# Tuning a nanobody against tRNA pseudouridine synthase A

An arginine on a helix, close to a phenylalanine and a glycine-rich loop, marks this site on tRNA pseudouridine synthase A from Acidobacteriota. All structures and outcomes here are computed, with each effect judged by comparing modelled interfaces rather than by experiment.

Target (possibly a single domain): MTRPYFLRCAYVGSGFSGFQIQTTLRSVQGELWRALRAFDPDAPMPQGTGRTDAGVHARAQGVLVQLARDWDPYRLLAAFNAHLERDVRIMKAQAAPEAFFPRAHAVAKRYVYRIQEGPAEDPFLRPFRWHVHGAAPLDRAAMARAASALVGLHDFSTFRHHECAASSTVKRVHAVRLEGEGPSLDLVFEGNRFLMHMVRIMAGTLVEVGKGRIPAGEMPAILAARDRRRAGITAPPHGLCLEEVWYQARWGVGEPSPWPEEEGLS

Starting nanobody: QVQLVESGGGLVQAGGSLRLSCAASGSISSIYYTGWYRQAPGKERELVAAIFVIDGSTYYADSVKGRFTISRDNAKNTVYLQMNSLKPEDTAVYYCAAELQNGYDEYWGQGTQVTVSS

Numbering is sequential along each chain and follows no antibody scheme. Initially, the nanobody's Glu99 forms a salt bridge with target Arg103, its Tyr33, Leu47, Ala50, Phe52 and Tyr59 surround target Phe101, and its CDR3 reaches target Gln20, Ala165 and Met196. Each round mutates the current lead, the best design so far, and is compared with it.

## Round 1: Y32G/G103L/Y107F

What happens when CDR1 loses a side chain and CDR3 becomes more hydrophobic?

Result: The variant ranks far lower and is dropped. In the lead, Tyr32 hydrogen-bonds to target Gln29, Tyr107 hydrogen-bonds to the backbone of target Ala165, and Gly103 grazes target Arg103. The mutations remove both hydroxyls and add bulk at the glycine, but no reliable pose emerges to show which matters.

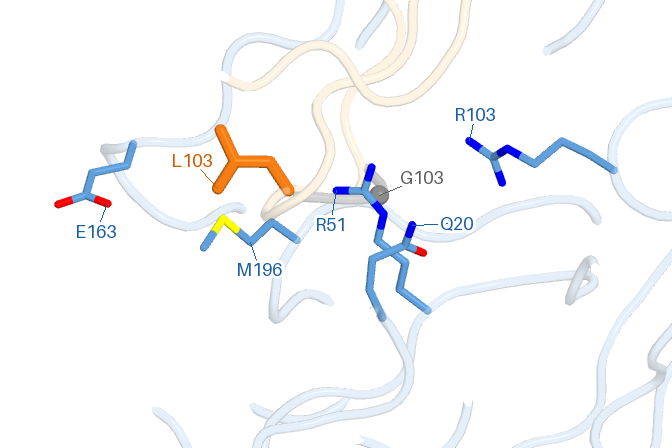
G103L near target Gln20, Arg51 and Arg103, with the old side chain gray, the new one orange and target residues blue. Dashes in these pictures mark polar contacts in a single prediction; the discussion ignores those that don't recur across predictions.

## Round 2: Y59L

How does leucine compare with tyrosine in CDR2?

Result: It scores far below the current lead, which stays. Tyr59 lies against target Gln47 and Phe101, whereas the leucine variant cannot be placed with confidence. This lone mutation is responsible, perhaps because leucine's shape fits that surface poorly.

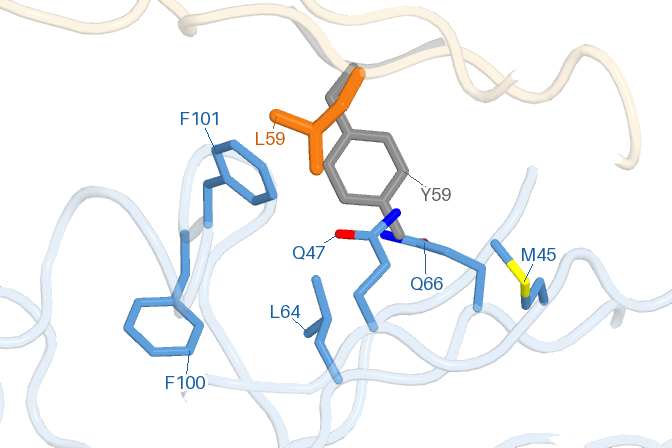
Y59L beside target Gln47, Phe100 and Phe101.

## Round 3: I54L/Q101N

What comes of moving a branch in CDR2 and shortening an amide in CDR3?

Result: The pair ranks higher and becomes the current lead. Leu54 keeps isoleucine's packing on target Ile21 and Met45 and also reaches target Trp33, all good nonpolar partners. Asn101 retains the backbone hydrogen bond to target Gln20 and adds one to target Gln22. Either mutation could supply the gain.

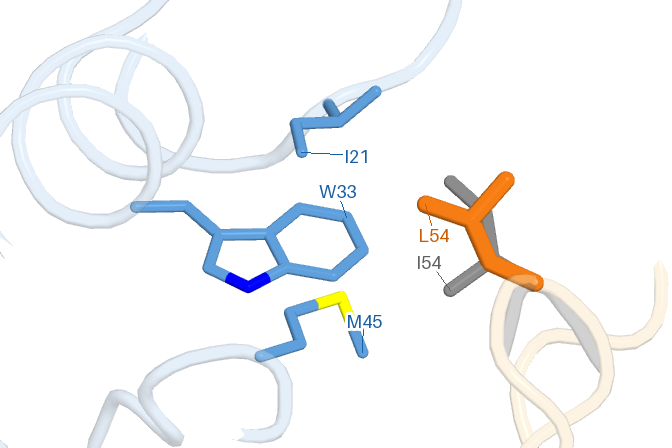
I54L among target Ile21, Trp33 and Met45.

## Round 4: N102L

What does swapping an amide for a hydrocarbon do in mid-CDR3?

Result: The design is predicted to bind far more tightly and takes over as lead. Asn102 rested on target Met196. Leu102 instead packs along the target's Gly48, Thr49, Gly50 and Arg103, while its backbone hydrogen-bonds to target Gln20 and Arg51.

The nanobody's neighboring residues adjust: Leu100 gains a backbone bond to target Gln20, and Asn101 trades its backbone bonds for a bond to target Arg51. The target's glycines probably leave room for leucine to nestle in and bring the two backbones together.

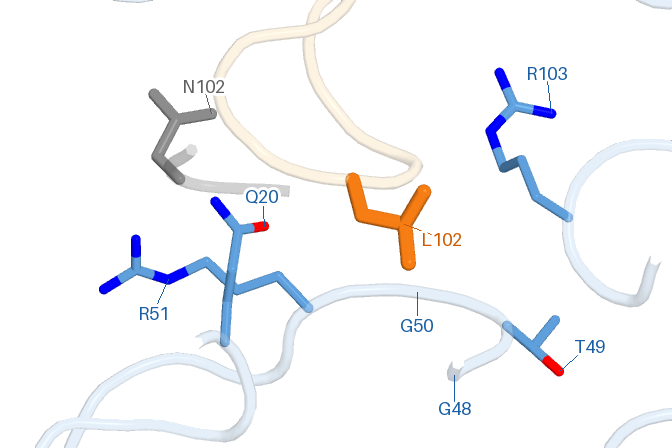
N102L with target Gln20, Gly48 to Arg51 and Arg103, the old binder laid onto the new pose.

## Round 5: E99D/G103S

How does CDR3 respond to a shorter acid and a serine in place of glycine?

Result: The predicted binding is much weaker, so neither mutation is kept. Asp99 preserves the salt bridge with target Arg103, and Ser103, like the glycine, hardly meets the target. However, the bonds from Leu100 to target Gln20 and from Asn101 to target Arg51 disappear, suggesting that the loop has shifted.

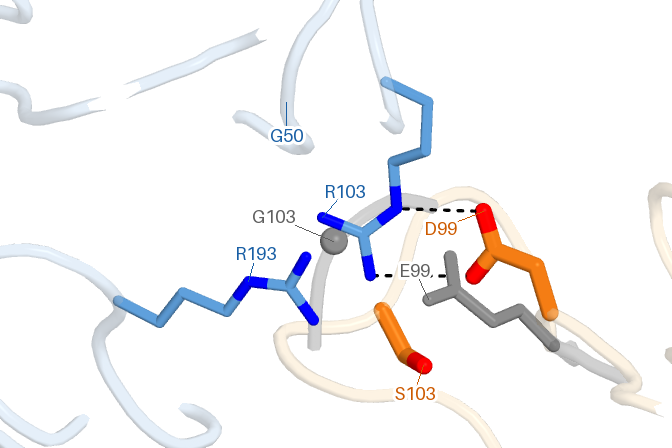
G103S and E99D near target Gly50, Arg103 and Arg193.

## Round 6: Y59S/D105N

What follows from shrinking a CDR2 residue and neutralizing a CDR3 charge?

Result: This pair falls far below the current lead and is set aside. In the lead, Tyr59 packs on target Phe101 and hydrogen-bonds to the backbone of target Ala99; serine only brushes Phe101. Asn105 likewise loosens the aspartate's contact with target Ala166. Lost packing at either position could explain the drop.

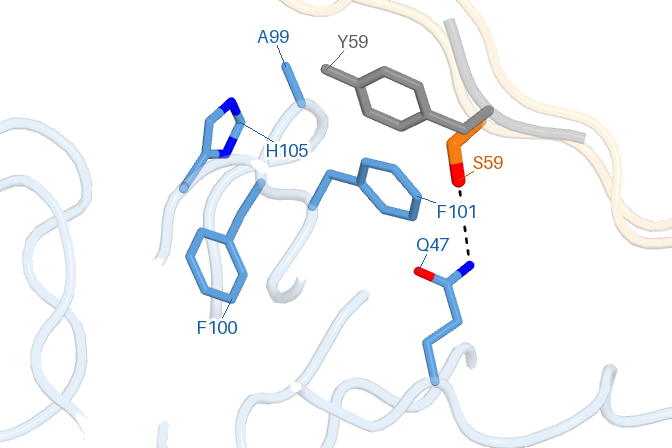
Y59S near target Ala99, Phe100 and Phe101.

## Round 7: L100I/D105Y

How do a beta-branched residue and a new aromatic ring fare in CDR3?

Result: They rank far lower, leaving the lead unchanged. Tyr105 spreads beyond target Ala166 onto Cys164, Ala165 and Met196, but Ile100 loses the backbone bond to target Gln20. The nanobody's Tyr32 also loses its bond to target Gln47. The added packing apparently cannot offset these disturbances.

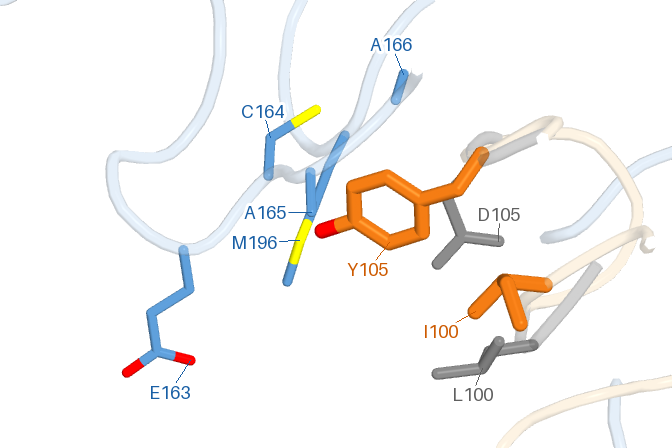
D105Y and L100I, with target Cys164, Ala165, Ala166 and Met196.

## Round 8: A50E/F52Y/L102I

What if CDR2 becomes more polar while CDR3 exchanges leucine for its isomer?

Result: The variant scores far below the lead and is discarded. Glu50 gains a salt bridge with target Arg103 and Tyr52 a hydrogen bond to target Gln47, but both positions stop packing on target Phe101. Ile102 keeps its backbone bonds while giving up target Gly48 and reaching Phe19. Uncovering Phe101 is a plausible cost, though no mutation is isolated.

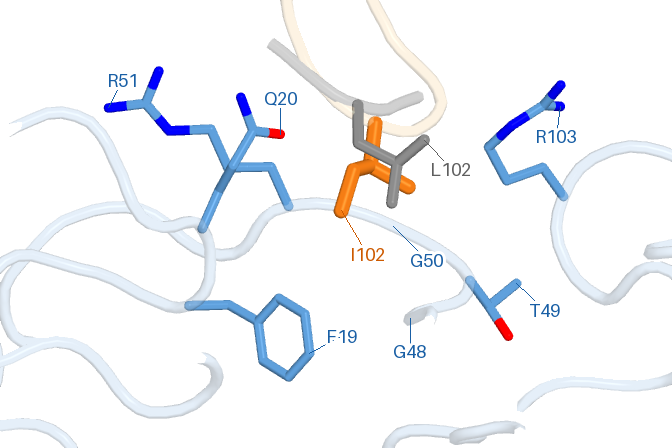
L102I beside target Phe19, Gln20, Gly48 to Arg51 and Arg103.

## Round 9: Y32F/L102V

What is the effect of trimming a hydroxyl in CDR1 and a carbon in CDR3?

Result: The design ranks far lower, and the lead stands. No dependable pose is found. Phe32 cannot make the tyrosine's hydrogen bonds to target Gln29 and Gln47, and Val102 may be too short to follow the target's Gly48–Gly50 stretch.

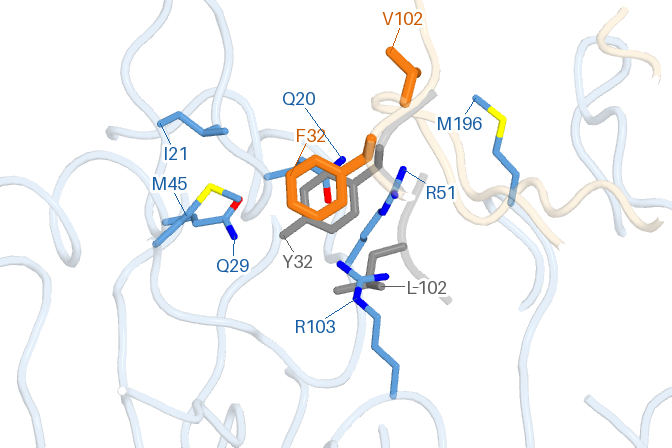
Y32F and L102V, with target Gln20, Gln29, Met45, Arg51 and Arg103.

## Round 10: I28T/Y59I/Y104I

What happens with threonine in CDR1 and isoleucine replacing tyrosines in CDR2 and CDR3?

Result: The trio scores above the current lead and replaces it. Position 28 makes no lasting contact before or after. Ile59 still packs on target Phe101 but lacks the bond to Ala99. Ile104 keeps target Met196 while giving up packing on Leu195 and hydrogen bonds to target Arg51 and Asp53.

These thinner contacts do not explain the gain. Still, position 59 evidently needs no aromatic ring in this setting, despite leucine's earlier showing.

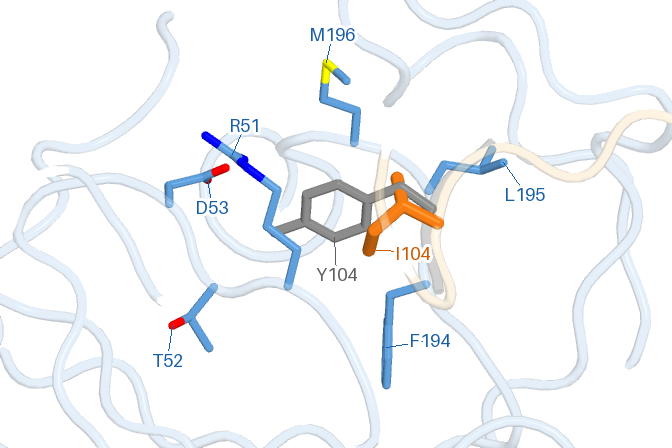
Y104I near target Arg51, Asp53, Leu195 and Met196.

## Round 11: L100Q

How does a polar side chain compare with this CDR3 leucine?

Result: The two rank about level, and leucine stays. Gln100 makes the same backbone hydrogen bond to target Gln20. The position seems to work through its main chain, which beta-branched isoleucine may have strained in round 7.

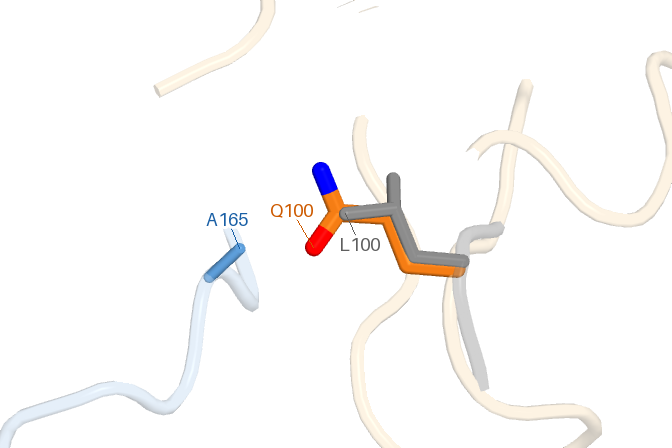
L100Q, with target Ala165.

## Round 12: N101D/L102Y/G103A

What comes of placing an acid, a ring and a methyl in a row in CDR3?

Result: Binding is predicted to be far weaker, so the lead is retained. In the lead, Asn101 hydrogen-bonds to target Gln22, Leu102 lies along target Gly48–Gly50, and Gly103 skims Thr49 and Gly50. The variant has no trustworthy pose; crowding against that target loop is one possible cause.

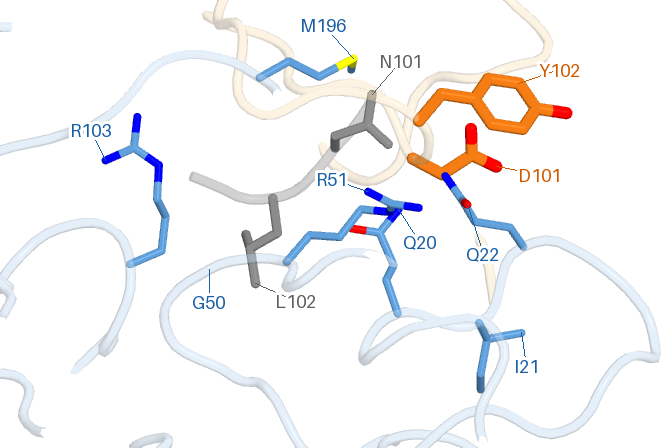
L102Y and N101D laid onto the earlier design's pose, near target Gln22, Gly50, Arg51 and Arg103.

## Round 13: Y33L/D55E/N101L

How does the design respond to leucines in CDR1 and CDR3 and a longer acid in CDR2?

Result: It lands far below the current lead and is not kept. With no convincing pose, the causes are uncertain. Leu33 removes a ring from target Phe101, Glu55 may overshoot the aspartate's bond to the backbone of target Met45, and Leu101 cannot offer a side-chain hydrogen bond to target Gln22.

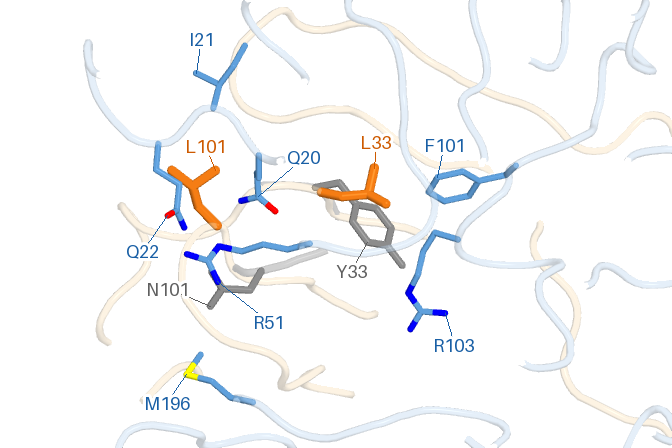
N101L and Y33L laid onto the earlier design's pose, near target Gln22, Arg51 and Phe101.

## Round 14: Y33F/G103L/Y107K

What follows from removing a CDR1 hydroxyl and adding bulk and positive charge to CDR3?

Result: The variant ranks far lower and is dropped, again without a reliable pose. Phe33 keeps a ring that could meet target Phe101, but Lys107 replaces the ring resting on target Ala165. Leu103 may crowd a spot where glycine just fits.

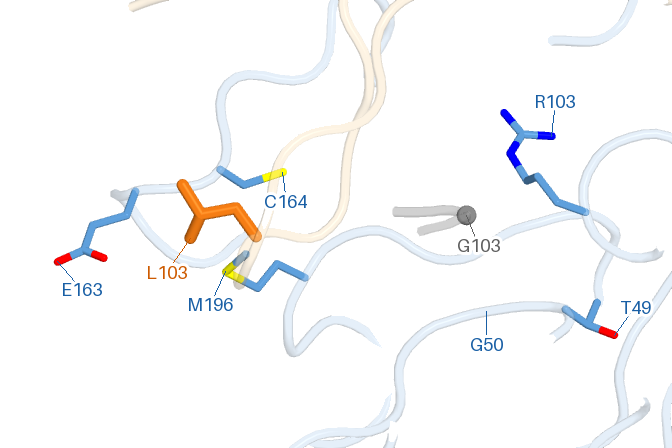
G103L laid onto the earlier design's pose, near target Thr49, Gly50 and Arg103.

## The final design

The round 10 design is the best overall, ranking far above the start with a confidently predicted interface. It carries I28T/I54L/Y59I/Q101N/N102L/Y104I.

Final nanobody: QVQLVESGGGLVQAGGSLRLSCAASGSTSSIYYTGWYRQAPGKERELVAAIFVLDGSTIYADSVKGRFTISRDNAKNTVYLQMNSLKPEDTAVYYCAAELNLGIDEYWGQGTQVTVSS

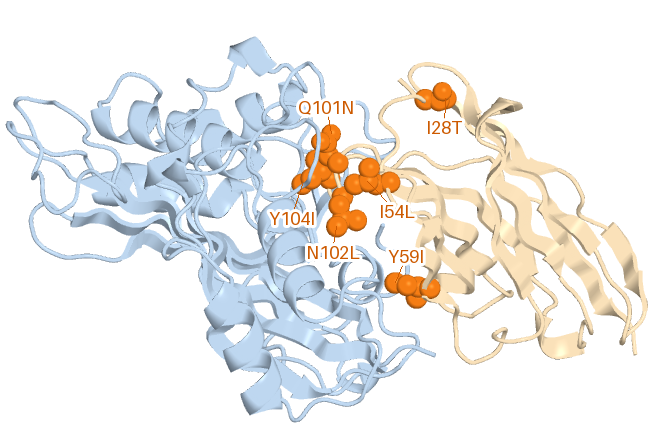
The final complex, with the target pale blue, the binder pale orange and side chains that differ from the start as orange spheres.

## What this target wants

The predictions most clearly favor leucine at nanobody position 102, packed along target Gly48–Gly50 and Arg103, with backbone bonds to Gln20 and Arg51. Around it, they favor the nanobody's Asn101 and Gly103, with leucine or glutamine at 100.

Target Phe101 is best served by nonpolar packing from the nanobody's Tyr33, Leu47, Ala50, Phe52 and Ile59, and target Ile21 and Met45 by Leu54. The favored design also bonds Tyr32 to target Gln29 and Gln47, Asp55 to the backbone of target Met45, and the acids Glu99 and Glu106 to target Arg103.

The predictions argue against leucine at nanobody position 59. More tentatively, since these changes came with other mutations, they disfavor replacing Tyr32 or Leu102, adding any side chain at 103, and trading packing on target Phe101 for polar bonds.